Engineer: The target is the Trk system potassium uptake protein TrkA from Bacillota: MYIIIIGCGRLGSMLAEDLSDSGHNISIVDREAKNLATLGSGFNGLRIKGIEFDNDILIEAGIKNADYIISATPDDNINITVALIAKRIFQVPRIIARINDPKKKRVYDGLGIETINPTELSVYILKSRIEENPK

The starting minibinder is: MDLEEFFEEYEEQIEILRELADRSDGELARLYRKMAEILEELLELARRYSDEDEEDLEDALDLLATTHIVFLRTARRFYARERRRRRRRR

Predicted complex (target, then binder):
């Protein structure tokens, strides 16, 4: 698959390395070169320094031919805005936006954008571990 | 500023994008039209919350404002590119 990752923080960089190791074609975008530099030498994807919602940066990342885009910046509104651009303008088939503030989920659900909340996922997993029978 | 006046200002911004689309051709016209459609969708979302929870309304308006700022930046960048392209052709 050809996958675009927006934001090279902890989630974005780990996802990019893991998907690249699995043989996918990855483009990752971040405003800061130092964030892109955290990607290991084994990362074979495309590193793009730029502002993550700029049309020319998204086109350079390959959004016109992308199978998947993940918006994973720290800013929930930017993540949703990029997801809307990807869905409505470039018609990317699969889109996931990270959200950090679960209270905003009601508003975002009205837009038909698939979202994930890393904290909610962690809580779900931790709760499951705590409640399972000890061995 | 009263909330309905705020909505009317965004309706004007959406109409400006539609006028830009009408004056443009090809992919640029399509881009402006899609930007207007997205802002209209977000405006309708905000209107839906105008009689409900104030926090949800604020969240919808924040998303609308963020998206609008992004689209203003996009429009400015396309305008600058068009000026450079026209200068090269001459």
């Amino acid at each position: 698959m050809y996958i675009i990752i927006i934001g090279c923080g902890r989630l974005g960089s780990m996802l990019a390395e893991d998907l690249s190791d699995s043989g996918h074609n990855i483009s990752i975008v971040d405003r800061e070169a130092k964030n892109l530099a955290t990607l290991g030498s084994g990362f074979n994807g495309l590193r793009i320094k730029g502002i993550e919602f700029d049309n020319d940066i998204l086109i350079e990342a390959g959004i016109k031919n992308a199978d998947y885009i993940i918006s994973a910046t720290p800013d929930d509104n930017i993540n949703i805005t990029v997801a809307l651009i990807a869905k409505r303008i470039f018609q990317v088939p699969r889109i996931i936006a990270r959200i950090n503030d679960p209270k905003k989920k009601r508003v975002y659900d009205g837009l038909g954008i698939e979202t994930i909340n890393p904290t909610e996922l962690s809580v779900y997993i931790l709760k499951s571990r705590i409640e399972e029978n000890p061995k | 500023m009263d909330l309905e006046e705020f909505f009317e200002e965004y309706e004007e911004q959406i109409e400006i994008l539609r006028e830009l689309a009408d004056r443009s051709d090809g992919e640029l016209a399509r881009l402006y039209r899609k930007m207007a459609e997205i802002l209209e969708e977000l405006l309708e979302l905000a209107r839906r919350y105008s009689d409900e929870d104030e926090e949800d309304l604020e969240d919808a308006l924040d998303l609308l404002a963020t998206t609008h700022i992004v689209f203003l930046r996009t429009a400015r960048r396309f305008y600058a590119r068009e000026r450079r392209r026209r200068r090269r052709r001459r």

Analyst: Every structure and outcome here comes from computational prediction, not from an assay.

Engineer: Is p.Lys34Glu/p.Arg73Lys/p.Arg77Leu predicted to bind more tightly or more loosely than the start? Binder Lys34 grazes target Arg88 and Ile89. Binder Arg73 and Arg77 form salt bridges with target Asp54, and Arg77 also pairs with target Asp56.

Analyst: Far more loosely, by prediction, so the start remains the baseline. Binder Glu34 stays peripheral, Lys73 keeps only target Phe53, and Leu77 just brushes target Asp54. Losing the salt bridges to this acidic patch is a likely cost.

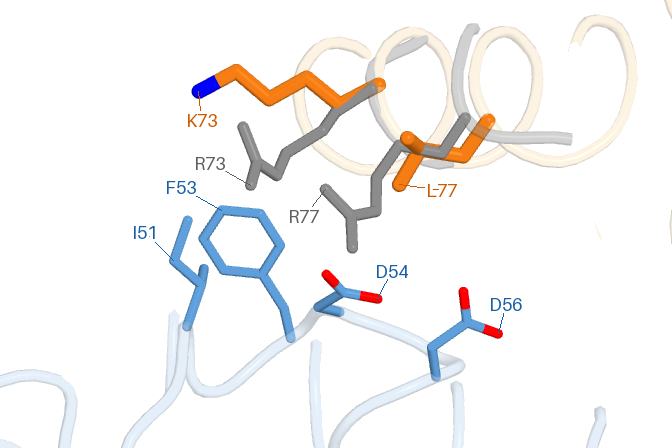
Binder changes p.Arg73Lys/p.Arg77Leu are shown by target Phe53, Asp54 and Asp56, with old side chains gray, new ones orange and target residues blue. These views use one predicted model apiece and draw its polar contacts as dashes; the text goes by what most predictions agree on, which may be fewer bonds.

Engineer: With p.Leu63Phe/p.Arg81Lys, is modelled binding tightened or loosened? On the binder's third helix, Leu63 nestles against target Asn77, Ile80 and Tyr108, while Arg81 skims target Asp56.

Analyst: Greatly loosened, going by the prediction. The mutant cannot be placed reliably on the target, so its contacts are unknown. A rigid ring may be too bulky for the leucine's site.

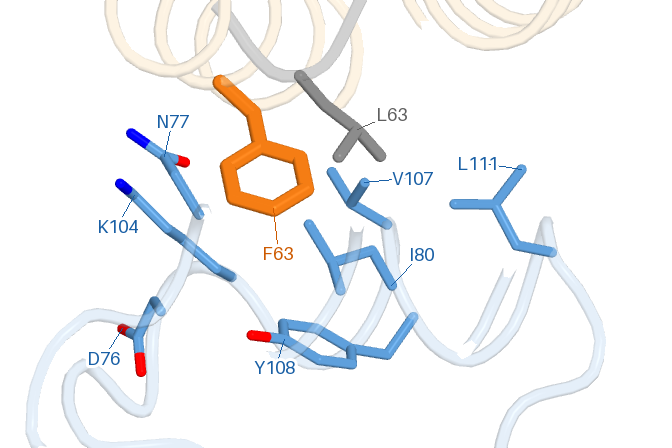
Binder change p.Leu63Phe is shown among target Asn77, Ile80 and Tyr108.

Engineer: What's p.Leu42Glu/p.Asp59Glu expected to do to binding? Binder Leu42, on the second helix, meets target Leu84 and Leu111. Binder Asp59 lies against target Lys104 and Val107.

Analyst: It's predicted to diminish it sharply. Binder Glu42 loses target Leu84, while Glu59 gains a salt bridge to target Lys104 but approaches the target's negative Asp101. Putting a carboxylate beside two leucines is probably costly, since they cannot replace the water it sheds.

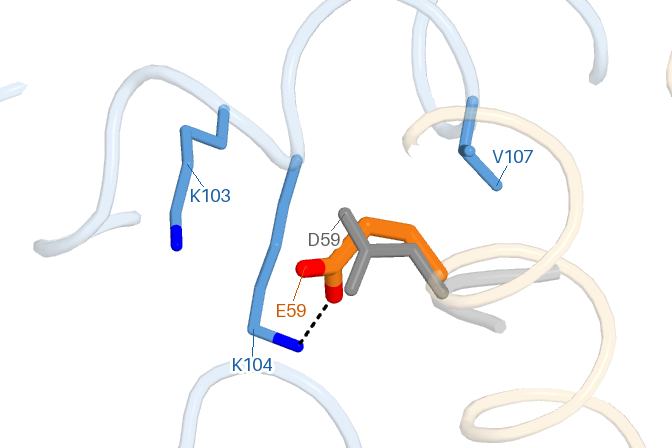
Binder change p.Asp59Glu is shown with target Lys103, Lys104 and Val107.

Engineer: Does p.Glu27Arg/p.Phe78Trp give better computed affinity than the baseline? Binder Glu27 has no lasting target contact, and Phe78 rests on target Asn55.

Analyst: No, poorer predicted affinity. Binder Arg27 sits near target Lys64, Trp78 only grazes target Asn55 and Asp56, and binder Arg73 loses its salt bridge. Repulsion between positive charges and a poorly seated larger ring could both contribute.

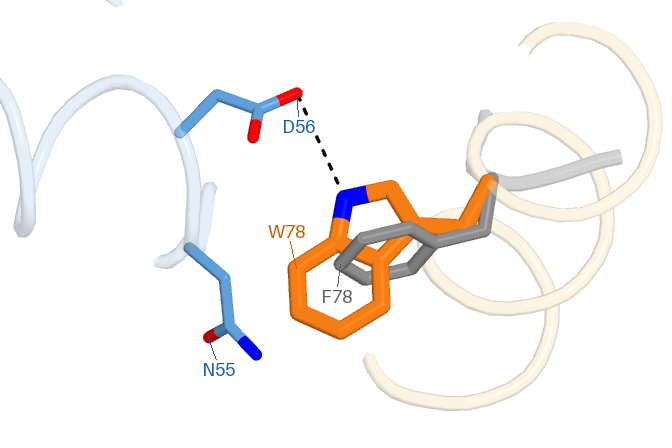
Binder change p.Phe78Trp is shown beside target Asn55 and Asp56.

Engineer: Is the p.Leu31Met/p.Thr74Gln/p.Arg77Lys mutant expected to bind more tightly or more loosely? Binder Leu31 touches target Ile89, Thr74 hardly reaches target Phe53 and Asn55, and Arg77 pairs with target Asp54 and Asp56.

Analyst: More tightly in the prediction, so it becomes the baseline. Binder Gln74 hydrogen-bonds to the backbone of target Phe53 and Asn55. Binder Met31 keeps target Ile89, and Lys77 pairs with target Asp54, though binder Arg73 loses that bridge. Glutamine's longer reach may help, but the three changes aren't separated.

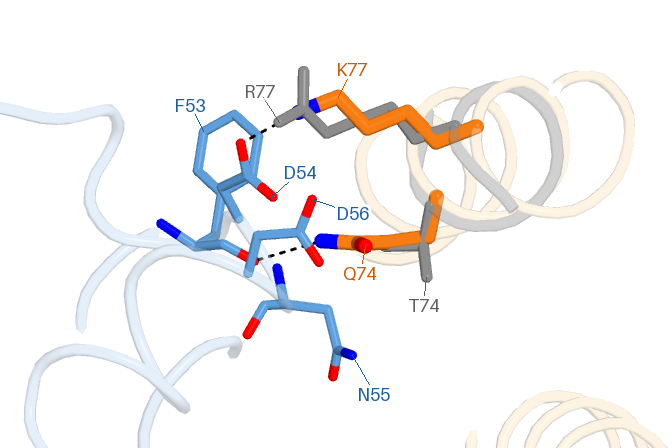
Binder changes p.Thr74Gln/p.Arg77Lys are shown along target Phe53, Asp54, Asn55 and Asp56.

Engineer: Is predicted binding tightened or loosened by p.Thr67Asn/p.Phe78Thr? Binder Thr67 hydrogen-bonds to target Thr81, and Phe78 now only brushes target Asn55.

Analyst: Much loosened, as modelled. Binder Asn67 keeps the hydrogen bond, Thr78 has no stable contact, and Arg73 leaves target Phe53. Threonine's branched shape may fit position 67 better, but the contacts don't explain so large a drop.

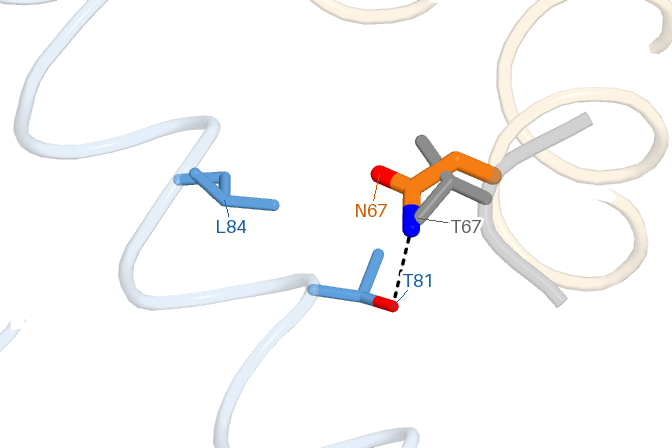
Binder change p.Thr67Asn is shown with target Thr81 and Leu84.

Engineer: What's p.Arg30Glu/p.Ile69Ala likely to do? Binder Arg30 hydrogen-bonds to the backbone of target Ile89, while binder Ile69 has no regular target partner.

Analyst: Likely nothing: predicted binding is about the same, and the baseline stays. Neither new residue holds the target, but salt bridges appear from binder Glu27 to target Lys64 and from binder Arg73 to target Asp54. The lost hydrogen bond seems either dispensable or compensated.

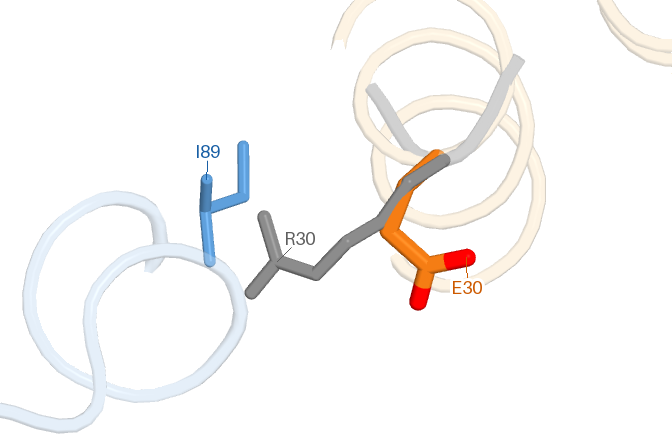
Binder change p.Arg30Glu is shown near target Ile89.

Engineer: Does p.Glu52Asp/p.Asp62Asn/p.Gln74His improve predicted affinity? Glu52, in a binder loop, pairs with target Arg106. Binder Asp62 skims target Asn77, and binder Gln74 hydrogen-bonds to the backbone of target Phe53 and Asn55.

Analyst: No, computed affinity is poorer. The binder's shorter Asp52 loses the salt bridge, Asn62 stays marginal, and His74 touches target Asn55 without the hydrogen bonds. Either polar loss could be responsible.

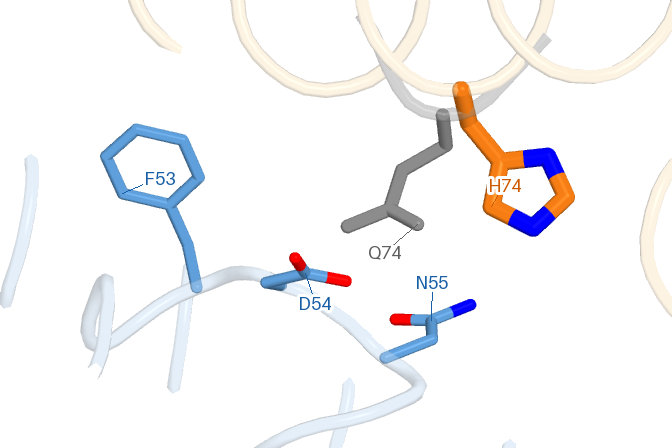
Binder change p.Gln74His is shown beside target Phe53, Asp54 and Asn55.

Engineer: Is p.Leu42Phe/p.Glu52Asp predicted to bind more tightly or more loosely than the baseline? Binder Leu42 sits against target Leu84 and Leu111, and Glu52 bridges to target Arg106.

Analyst: Far more loosely, the prediction says. Binder Phe42 still meets both leucines, while Asp52 scarcely reaches the arginine. The previous mutant also carries Asp52 and suffers less, which suggests the ring fits badly despite keeping its neighbours.

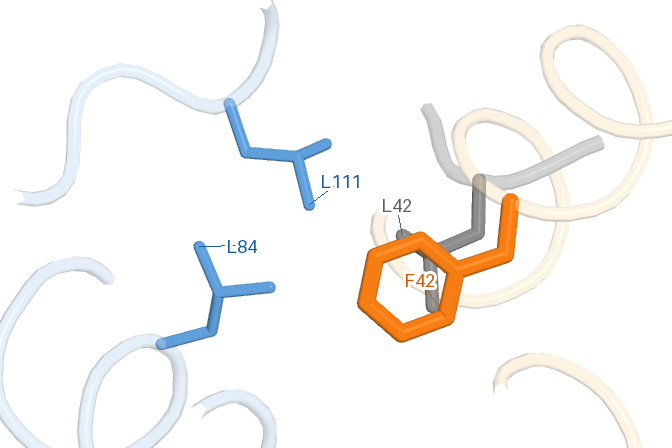
Binder change p.Leu42Phe is shown against target Leu84 and Leu111.

Engineer: With p.Leu17Phe/p.Asp59Leu, is computed binding tightened or loosened? Leu17, on the binder's first helix, has no persistent target contact, and Asp59 leans on target Lys104.

Analyst: Tightened, by the look of the prediction, and this is the new baseline. Binder Leu59 lies against target Lys103, Lys104 and Val107, with a backbone hydrogen bond to target Tyr108. Binder Leu45 also gains target Tyr108, and binder Glu55 gains target Lys103. Leucine plausibly suits the valine and the lysines' hydrocarbon stems. Binder Phe17 stays off the interface, though it could act indirectly.

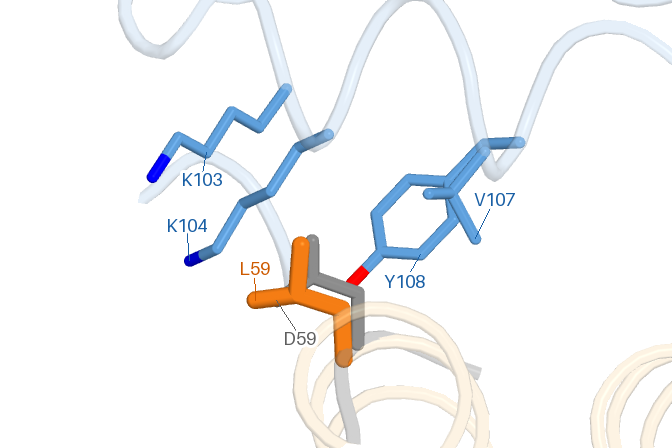
Binder change p.Asp59Leu is shown among target Lys103, Lys104, Val107 and Tyr108.

Engineer: What's p.Leu42Tyr/p.Phe71Leu/p.Phe78Glu predicted to do to binding? Binder Leu42 meets the two target leucines, Phe71 covers target Ile85, and Phe78 touches target Asn55.

Analyst: It's expected to diminish it greatly. Binder Tyr42 keeps both leucines, Leu71 nearly loses target Ile85, and Glu78 approaches the like charge of target Asp56. Crowding, reduced hydrophobic contact and repulsion are all possible causes.

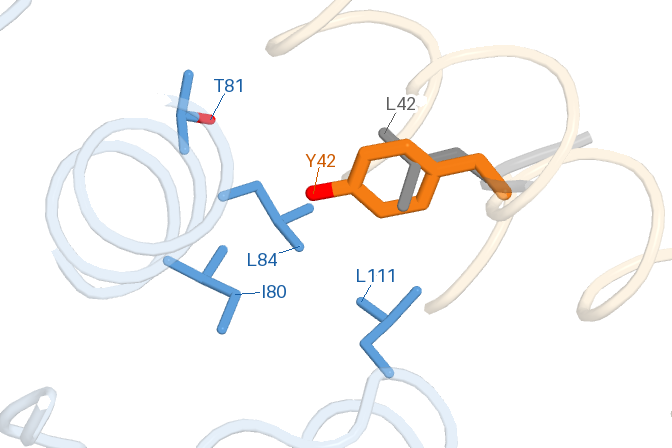
Binder change p.Leu42Tyr is shown with target Ile80, Thr81, Leu84 and Leu111.

Engineer: Does p.Met31Tyr/p.Glu55Asp/p.Ala60Tyr give better predicted affinity? Binder Met31 contacts target Ile89, Glu55 forms a salt bridge with target Lys103, and Ala60 grazes target Val107 and Tyr108.

Analyst: No, poorer modelled affinity. Binder Tyr31 adds target Phe90 and Tyr60 meets target Val107, but Asp55 loses the lysine. Binder Leu45 and Tyr49 also lose target Tyr108 and Val107, respectively. The shorter acid may fall short, and the bulk at 60 may displace neighbours.

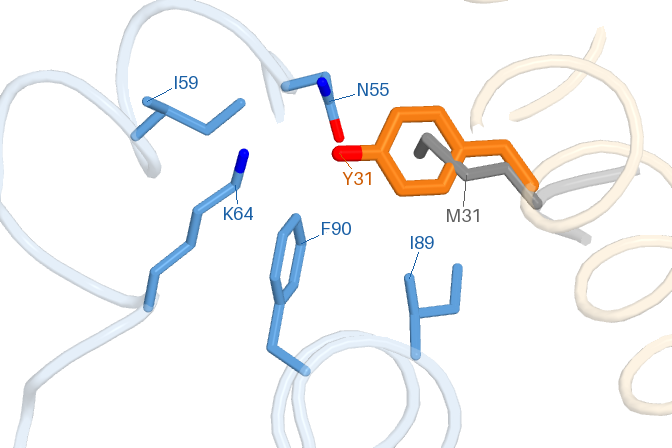
Binder change p.Met31Tyr is shown near target Ile89 and Phe90.

Engineer: Is p.Arg30Glu/p.Gln74Thr/p.Phe78Asn expected to bind more tightly or more loosely? Binder Arg30 and Gln74 hydrogen-bond to the target backbone at Ile89 and Asn55, respectively, and binder Phe78 rests on that asparagine.

Analyst: Neither; it's predicted to bind about as well, so the baseline stays. Binder Glu30 and Asn78 disengage, Thr74 touches target Asn55 without the hydrogen bond, and Glu27 again pairs with target Lys64. So neither Gln74 nor Phe78 seems essential to this binder, a caution against crediting glutamine alone for the earlier gain.

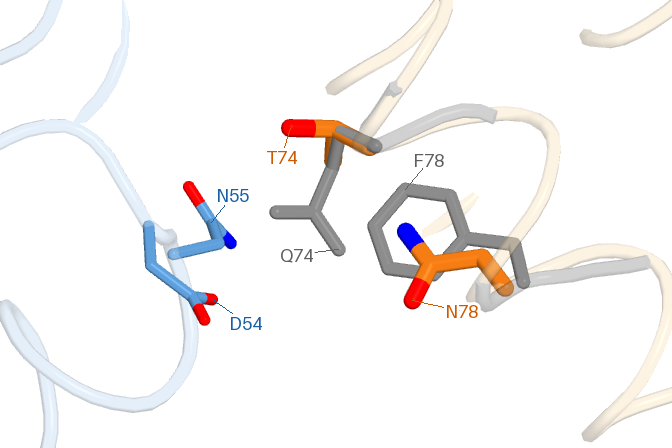
Binder changes p.Gln74Thr/p.Phe78Asn are shown beside target Asp54 and Asn55.

Engineer: Is modelled binding tightened or loosened with p.Met35Glu/p.Glu41Leu/p.Asp62Glu? Binder Glu41 pairs with target Arg88 and touches target Leu111. Binder Met35 and Asp62 skim target Ile89 and Asn77, respectively.

Analyst: Loosened, as computed. Binder Leu41 keeps target Leu111 but cannot form the salt bridge, and both new glutamates make only glancing contacts. Binder Leu45 and Leu59 lose their links to target Tyr108. The missing charge pair is a plausible contributor.

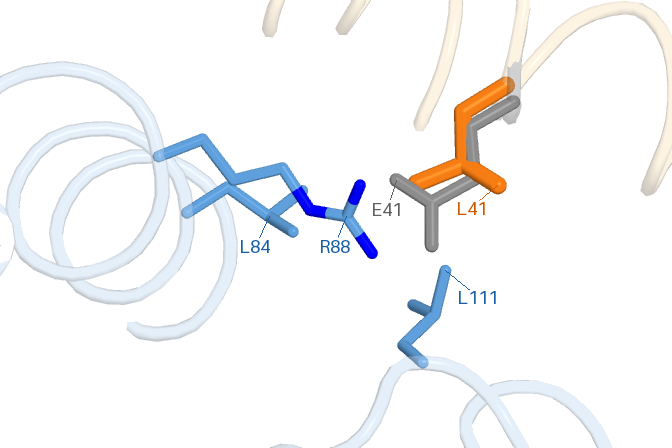
Binder change p.Glu41Leu is shown with target Leu84, Arg88 and Leu111.

Engineer: What's p.Lys34Leu/p.Phe71Tyr likely to do? Binder Lys34 now lies against target Ile89, and Phe71 against target Ile85.

Analyst: Diminish binding steeply, according to the prediction. Both new residues keep those partners, but binder Ile38 loses target Leu84, and the same links to target Tyr108 disappear. A hydroxyl may be unwelcome beside isoleucine, though the contacts leave the cause unclear.

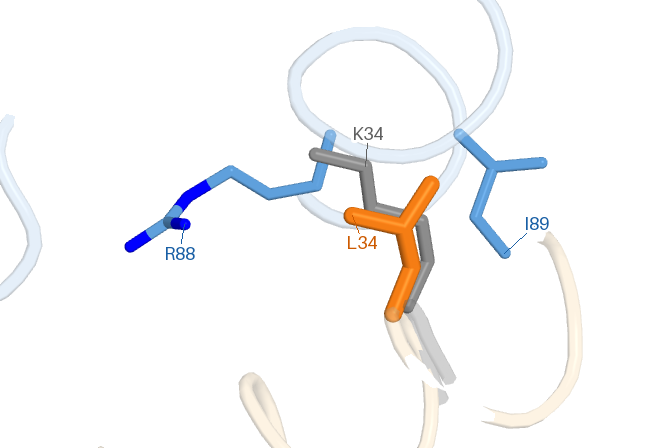
Binder change p.Lys34Leu is shown by target Arg88 and Ile89.

Engineer: Does p.Met31Tyr/p.Thr66Glu/p.Phe71Leu give better computed affinity than the baseline? Binder Met31, Thr66 and Phe71 touch target Ile89, Asn77 and Ile85, respectively.

Analyst: No, far poorer predicted affinity. Those contacts persist, and binder Glu66 adds a hydrogen bond to target Asn77, but binder Leu45 loses target Tyr108 and Leu59 loses target Val107. Every mutant replacing binder Phe71 fares far worse, hinting that its shape matters, although it never changes alone.

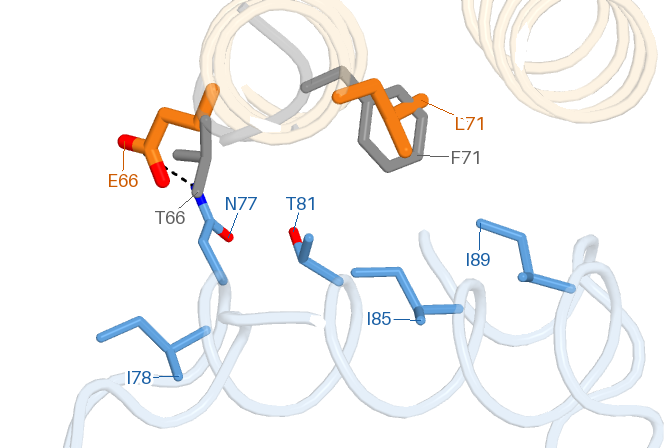
Binder changes p.Thr66Glu/p.Phe71Leu are shown along target Asn77, Thr81 and Ile85.

Engineer: Which design is best overall?

Analyst: The one carrying p.Leu17Phe/p.Leu31Met/p.Asp59Leu/p.Thr74Gln/p.Arg77Lys. It is predicted to bind better than the start, with a confidently modelled interface. Its sequence is: MDLEEFFEEYEEQIEIFRELADRSDGELARMYRKMAEILEELLELARRYSDEDEEDLELALDLLATTHIVFLRQARKFYARERRRRRRRR

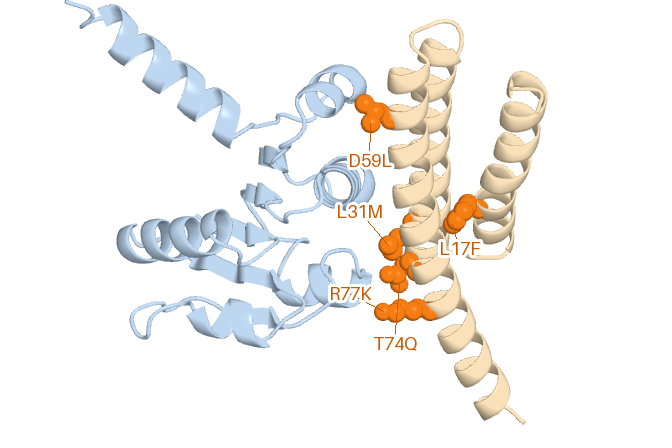
The whole final complex is shown with the target pale blue, the binder pale orange and side chains that differ from the start as orange spheres.

Engineer: What does this target want from a binder?

Analyst: The predictions favor a closely fitted hydrophobic face on the binder's second and third helices. That means Leu42 against target Leu84 and Leu111, Leu63 against target Ile80 and Tyr108, Phe71 against target Ile85, and leucine rather than an acid at 59, beside target Val107. Binder Thr67 supplies a compact hydrogen-bonding partner for target Thr81.

Around that face, they favor charged side chains long enough to reach their partners: binder Glu41, Glu52 and Glu55 toward target Arg88, Arg106 and Lys103, respectively, and a positive residue at 77 for target Asp54. Binder position 74 accepts glutamine or threonine, and position 30 tolerates a charge reversal.

They disfavor charge or rings at binder position 42, a ring at 63, replacing Phe71, shortening the paired glutamates, and placing like charges near target Asp56 or Lys64. Since every mutant combines changes, each preference for a single position remains an inference.